# Mutating a minibinder against a Pseudoclavibacter excisionase family protein

The target is an excisionase family DNA binding protein from Pseudoclavibacter.

Target sequence, possibly a single domain: MTKAQQVEADENLTAAEAMDVLNISRRTLDRYVEDGRLEASKLPTGHRRFKRRDVAALLTPSDASPVEAQRV

Starting binder: SAAREARRLVRRLRRDPGGIAESEAEELQALVLETDSSRRAAERAGDLSQRLYDKQYFYNKARGDARKRRRLVRAMNRIMDAILRMAQ

A model of the two together, with the target as the first chain:
């Protein structure tokens, strides 16, 4: 694998990896994609890829819930 | 035939569920499409192959949890059986 291919692989998560990071079900992941809250790229096989940056952004609720963003 | 090839591949994958590669799940999907190239079959085969690989991921994460691992193996086997039925 080239360096560019390895970096791209590190930046992209599979559906299972995204579900694991977000601690959500596949149904919820699908709903996030349908609602436009998370963008999915599709391989020719239909398998989905998610940018690590986009997934991580959902874990940072700076605007959605101030209480959740604060450490007590 | 595609059916025979799919049966051979599934037999191998059942021996080591944690070792199922995404390319092998995609290979099963491709064998379905050799039998039925319709849009509906392509969508379902793609969904099943992705679910198989997702289950493999969580199987590997469930080290030390034999009950969860057995449940995931049963789910993966059901998915592979569904793929085999489509490849006939």
């Amino acid at each position: 694998m080239t360096k560019a291919q390895q970096v791209e692989a590190d930046e992209n998560l599979t559906a299972a990896e995204a579900m694991d990071v977000l601690n959500i079900s596949r149904r919820t992941l699908d709903r996030y994609v349908e609602d436009g809250r998370l963008e999915a790229s599709k391989l020719p096989t239909g398998h989905r890829r998610f940018k690590r940056r986009d997934v991580a952004a959902l874990l940072t609720p700076s605007d959605a819930s101030p209480v959740e963003a604060q450490r007590v | 035939s595609a059916a025979r090839e799919a049966r051979r591949l599934v037999r191998r994958l059942r021996r080591d569920p944690g070792g199922i590669a995404e390319s092998e799940a995609e290979e099963l999907q491709a064998l379905v499409l050799e039998t039925d190239s319709s849009r509906r079959a392509a969508e379902r085969a793609g969904d099943l192959s992705q679910r198989l690989y997702d289950k493999q991921y969580f199987y590997n994460k469930a080290r030390g949890d034999a009950r969860k691992r057995r449940r995931l193996v049963r789910a993966m086997n059901r998915i592979m059986d569904a793929i085999l039925r489509m490849a006939q």

All structures and binding outcomes here are computed predictions; none has been measured.

## R51Q

Binder R51, on helix 3, lies against target R26, placing like charges together. Checked in silico, R51Q looks like a wash. Q51 only grazes R26, so any relief from repulsion may be offset by lost packing. The starting design remains the template, the best design so far, on which each variant is built.

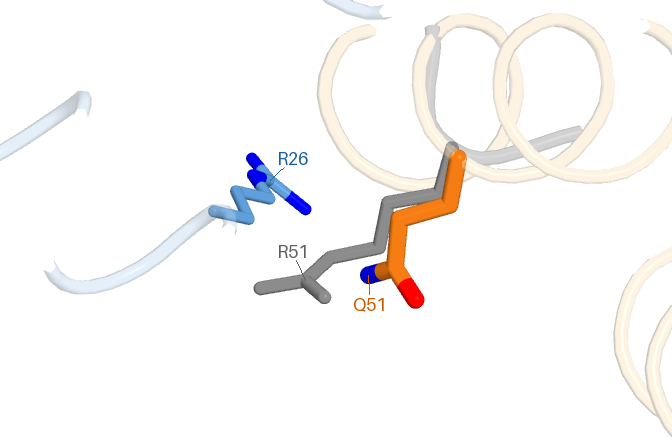
R51Q beside target R26, with the old side chain gray, the new one orange and the target blue. These views use one predicted model apiece and draw its polar contacts as dashes; some don't hold up in repeat predictions, and the text doesn't count them.

## Y57K

Binder Y57 rests on target A16, E17 and D20 and hydrogen-bonds to D20. If we introduce Y57K, we see far looser predicted binding. No reliable pose emerges, so we can only infer that lysine poorly replaces the ring's broad surface.

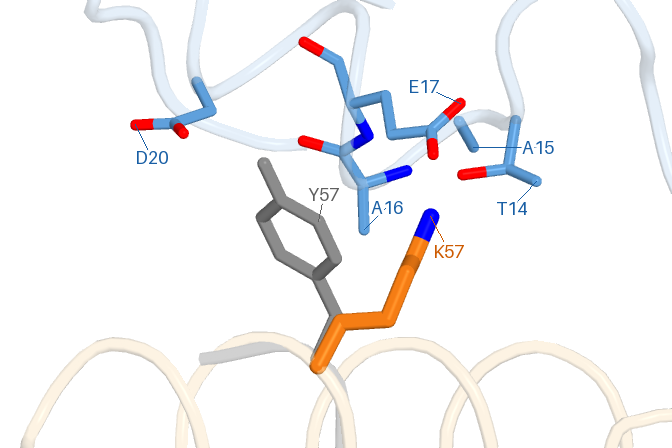
Y57K laid onto the earlier design's pose, near target A16, E17 and D20.

## D54L

Binder D54 touches target A16 and M19 and hydrogen-bonds to the A16 backbone. Consider D54L, which is predicted to worsen binding greatly. This variant cannot be placed with confidence. Leucine's side chain forms no hydrogen bonds, so a polar anchor is probably lost.

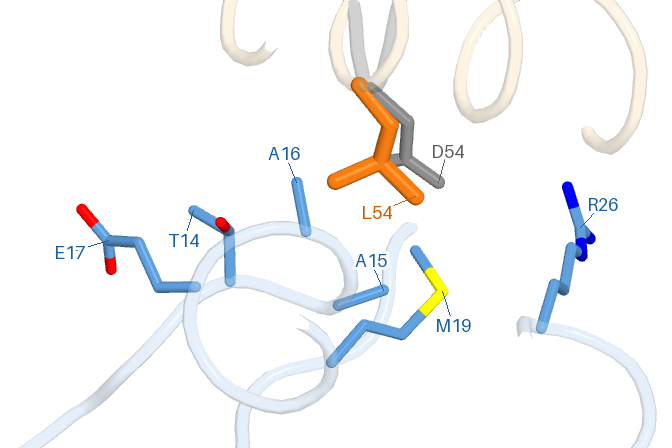
D54L laid onto the earlier design's pose, near target A16, M19 and R26.

## Q50T+F58M

Binder Q50 meets target H47 through packing and a backbone hydrogen bond, and also bonds to the R48 backbone. Binder F58 covers target A16, M19 and D20. Versus the template, Q50T+F58M is predicted to be the weaker binder.

T50 stays against H47 and hydrogen-bonds to target R26, while M58 finds no lasting contact. Binder D54 gains a salt bridge to R26 but lets go of A16. The losses around A16 may explain the decline, though neither mutation can be blamed alone.

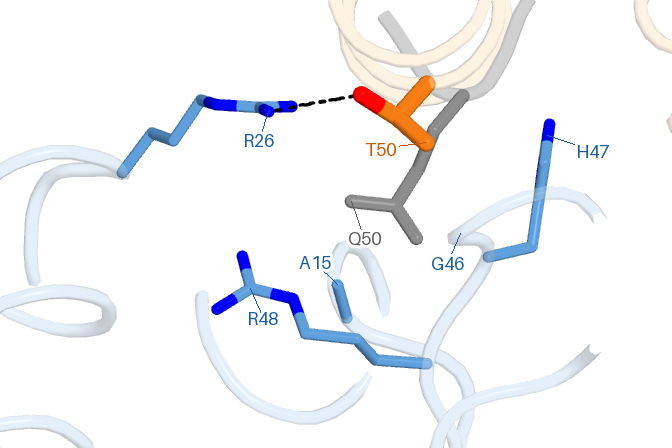
Q50T near target R26, H47 and R48.

## Q50A

Q50A trims the binder glutamine that reaches target H47 and the R48 backbone. This variant's predicted affinity rises above the template's. A50 loses the R48 bond but keeps the H47 contacts, and binder D54 gains a salt bridge to target R26 without releasing A16. That added pairing plausibly explains the gain. Q50A enters the template.

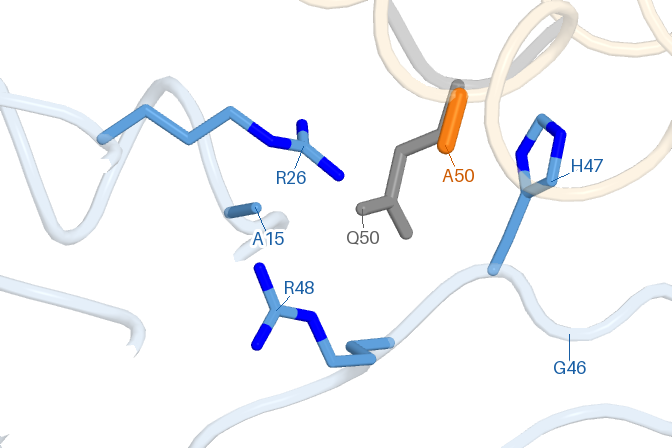
Q50A near target R26, H47 and R48.

## D47E+F58E

Binder D47 forms a salt bridge with target R26, and binder F58 lies over target A16, M19 and D20. Checked in silico, D47E+F58E looks like a severe downgrade, with no dependable pose. Replacing a hydrophobic ring with an acid beside D20 is a plausible cause, but D47E may contribute.

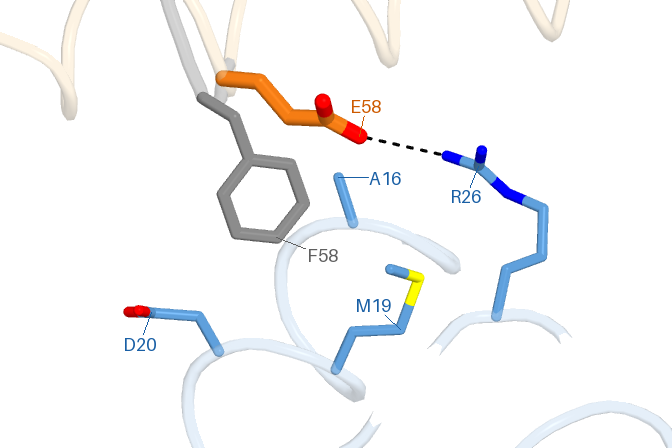
F58E near target A16, M19 and D20.

## Y53L

Binder Y53 only brushes target T14. If we introduce Y53L, we see tighter modelled binding. L53 just reaches target H47. Binder Q29 gains a hydrogen bond to H47 and stops packing against target T45, while binder E22 loses its H47 contacts. These exchanges do not clearly explain the gain. Y53L joins Q50A in the template.

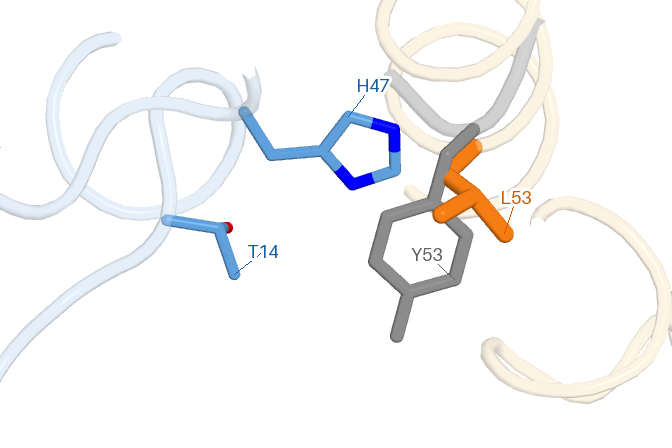
Y53L with target T14 and H47.

## A50E+R51Q

Binder A50 sits against target H47, and binder R51 still adjoins target R26. Consider A50E+R51Q, which is expected to improve binding.

E50 forms salt bridges with target R26 and R48, packs against A15, H47 and R48, makes a backbone hydrogen bond to H47 and bonds to the R48 backbone. Q51 leans on R26 without repelling it, and binder D54 now touches A15. R51Q alone changed little earlier, which points toward the glutamate's charge pairing, although the mutations may cooperate. Both enter the template.

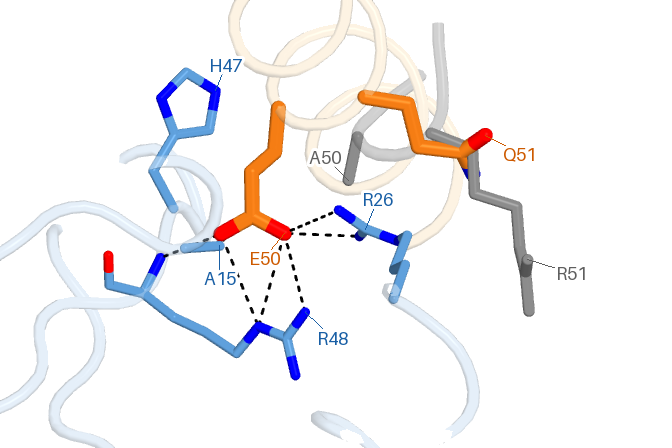
A50E+R51Q with target A15, R26, H47 and R48.

## M80F

Binder M80, on helix 4, has no persistent target contact. Versus the template, M80F is predicted to be an equally good binder. F80 also finds no partner, which probably explains the indifference. The template keeps M80.

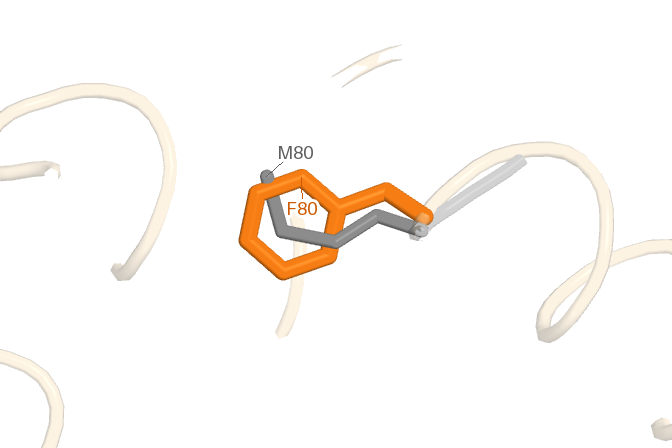
M80F, with no target residue close enough to draw.

## E50S

E50S shortens and neutralizes the binder side chain that bridges target R26 and R48. This variant's computed affinity sinks far below the template's. S50 scarcely reaches target R26 and H47, and binder D54 loses target A15. A new hydrogen bond from binder E22 to H47 apparently cannot replace the salt bridges and packing.

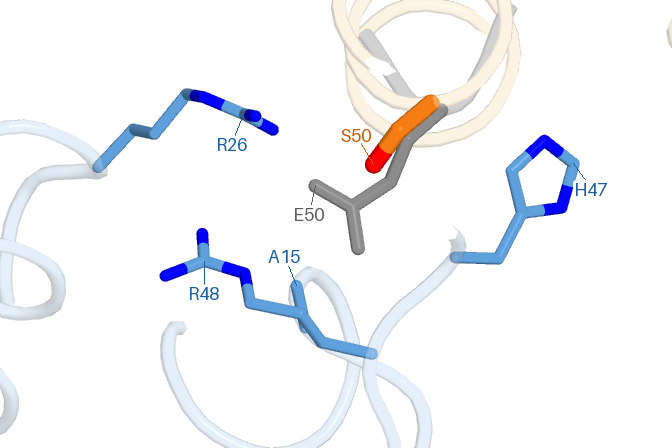
E50S with target A15, R26, H47 and R48.

## E22N

Binder E22, on helix 2, forms a salt bridge with target R49. Checked in silico, E22N makes little difference. N22 holds no stable contact, suggesting that the bridge adds little, as is common when water competes for charged groups. The template keeps E22.

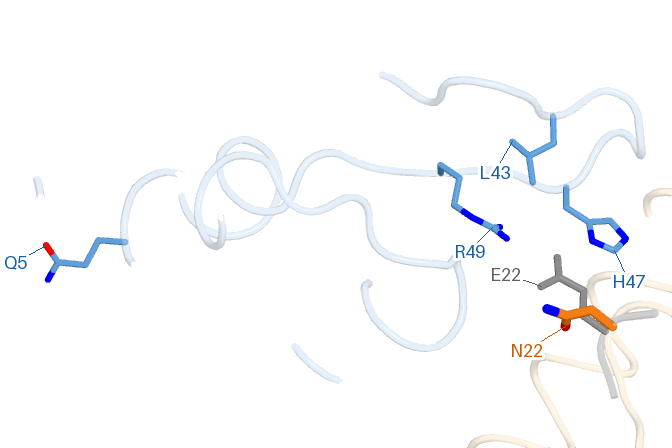
E22N near target L43, H47 and R49.

## D54L on the current template

Binder D54 now touches target A15, A16 and M19, bonds to the A16 backbone and pairs with R26. If we introduce D54L here, we see looser predicted binding.

L54 packs against A16, M19 and R26, and binder S49 against target H47. However, binder E50 loses its R26 salt bridge and its backbone bond to H47. Nonpolar contact seems a poor substitute for this polar network.

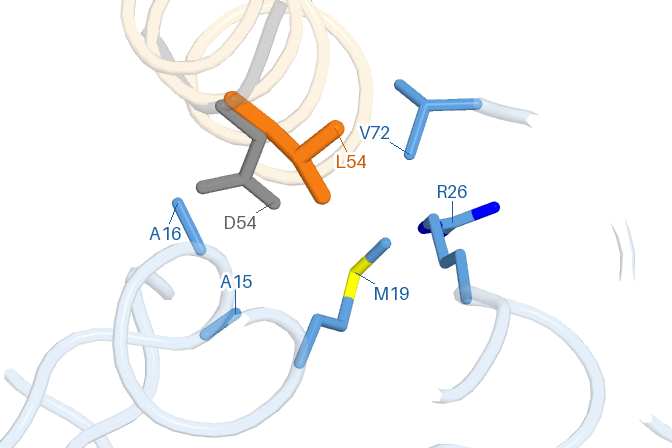
D54L with target A15, A16, M19 and R26.

## Y57F

Binder Y57 lies across target A16, E17 and D20, hydrogen-bonding to D20. Consider Y57F, which is predicted to leave binding about the same. F57 keeps the packing without the bond, so the ring appears to matter more than the hydroxyl. The template keeps Y57.

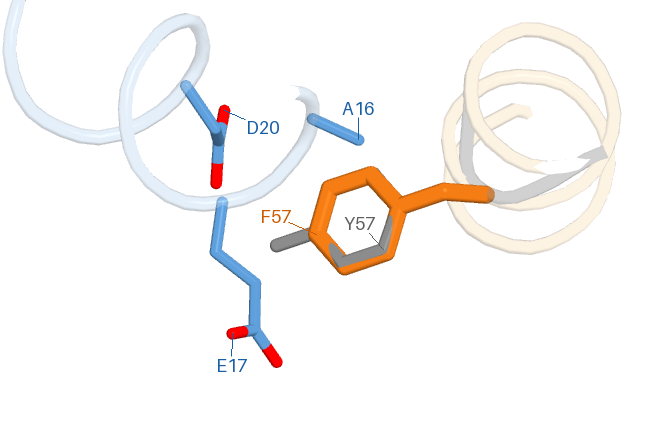
Y57F with target A16, E17 and D20.

## E22D+E50N

Binder E22 pairs with target R49, and binder E50 with target R26 and R48. Versus the template, E22D+E50N is modelled as a much weaker binder.

D22 has no regular partner. N50 hydrogen-bonds to target H47 and the G46 backbone but cannot form salt bridges. Binder Q29 loses its H47 bond, and binder D54 its contact with target A15. Since E22N was tolerated, E50N is the likelier cause, though it is not isolated.

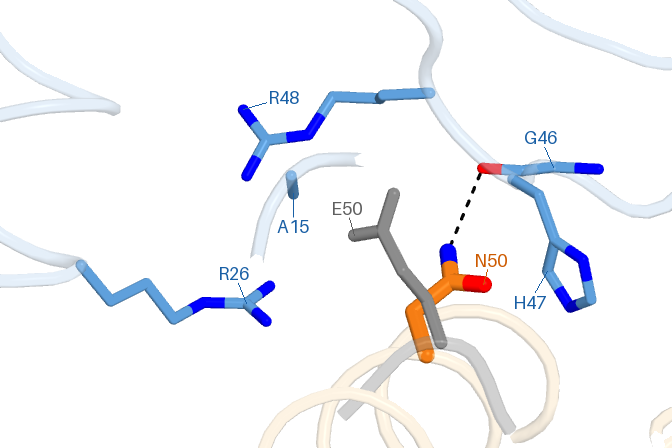
E50N near target R26, G46, H47 and R48.

## Y57K on the current template

Y57K again replaces the binder ring that spans target A16, E17 and D20. This variant's predicted affinity falls far below the template's. K57 touches A16 and forms a salt bridge with E17, but both it and binder F58 lose D20. The new charge pair apparently cannot repay the lost aromatic packing.

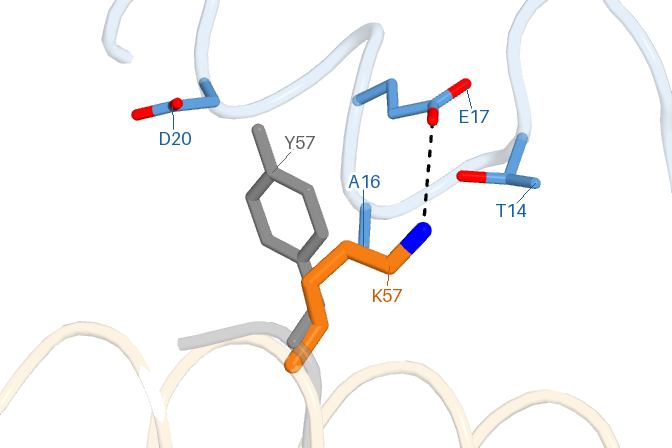
Y57K with target A16, E17 and D20.

## E50L

E50L puts a nonpolar side chain where the binder glutamate engages target A15, R26, H47 and R48. Checked in silico, it looks like a major downgrade.

L50 touches only target G46 and H47. Binder E22 and E26 gain H47 contacts, but binder Q29 and S49 lose their hydrogen bonds to the target. Bulk without charge seems insufficient here.

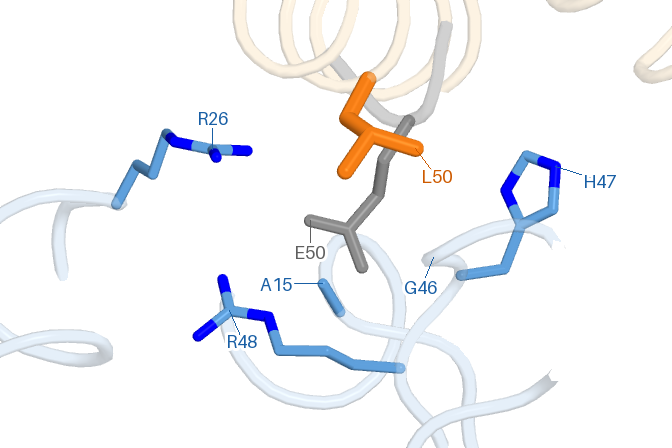
E50L near target R26, G46, H47 and R48.

## Q51M

Binder Q51 rests against target R26. If we introduce Q51M, we see steady predicted binding. M51 makes the same contact, suggesting that the amide is dispensable. The template keeps Q51.

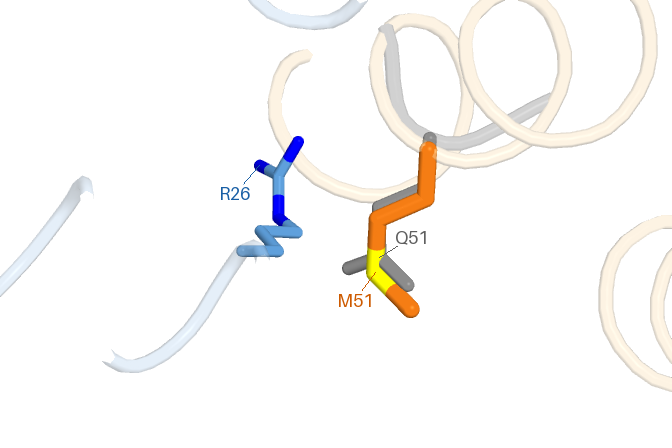
Q51M beside target R26.

## What this target wants from a binder

The best design is the starting binder with Q50E+R51Q+Y53L. It is predicted to bind far better than the start, with a confidently modelled interface.

Final binder: SAAREARRLVRRLRRDPGGIAESEAEELQALVLETDSSRRAAERAGDLSEQLLDKQYFYNKARGDARKRRRLVRAMNRIMDAILRMAQ

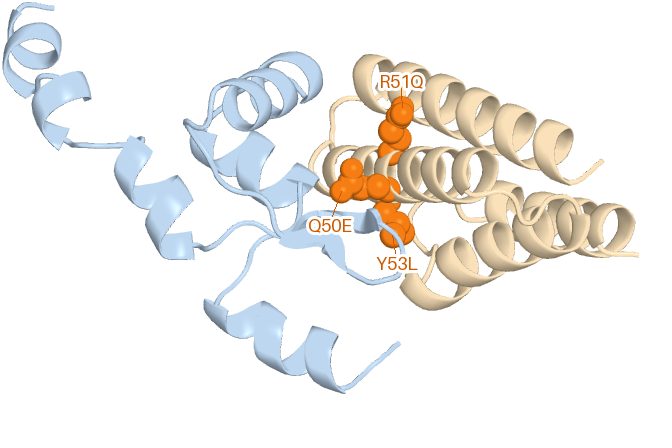
The final complex, with the target pale blue, the binder pale orange and side chains that differ from the start as orange spheres.

The predictions favor an interface carried by binder helix 3, with acids facing the target's arginines. Binder position 50 does best as glutamate, which reaches target R26 and R48. Position 54 favors aspartate, which links R26 to the target's A16 backbone.

Over target A16, E17 and D20, the predictions favor an aromatic ring at binder position 57, either tyrosine or phenylalanine. Binder F58 and D47 seem worth keeping, although they were changed only alongside other mutations. Binder Q29, S49 and K61 add polar contacts whose importance is untested.

Binder position 51 accepts glutamine or methionine, and 53 favors leucine over tyrosine for unclear reasons. E22N and M80F make little difference. The predictions argue against serine, leucine and probably asparagine in place of E50, against leucine at 54, and against lysine at 57, even when that lysine gains a salt bridge.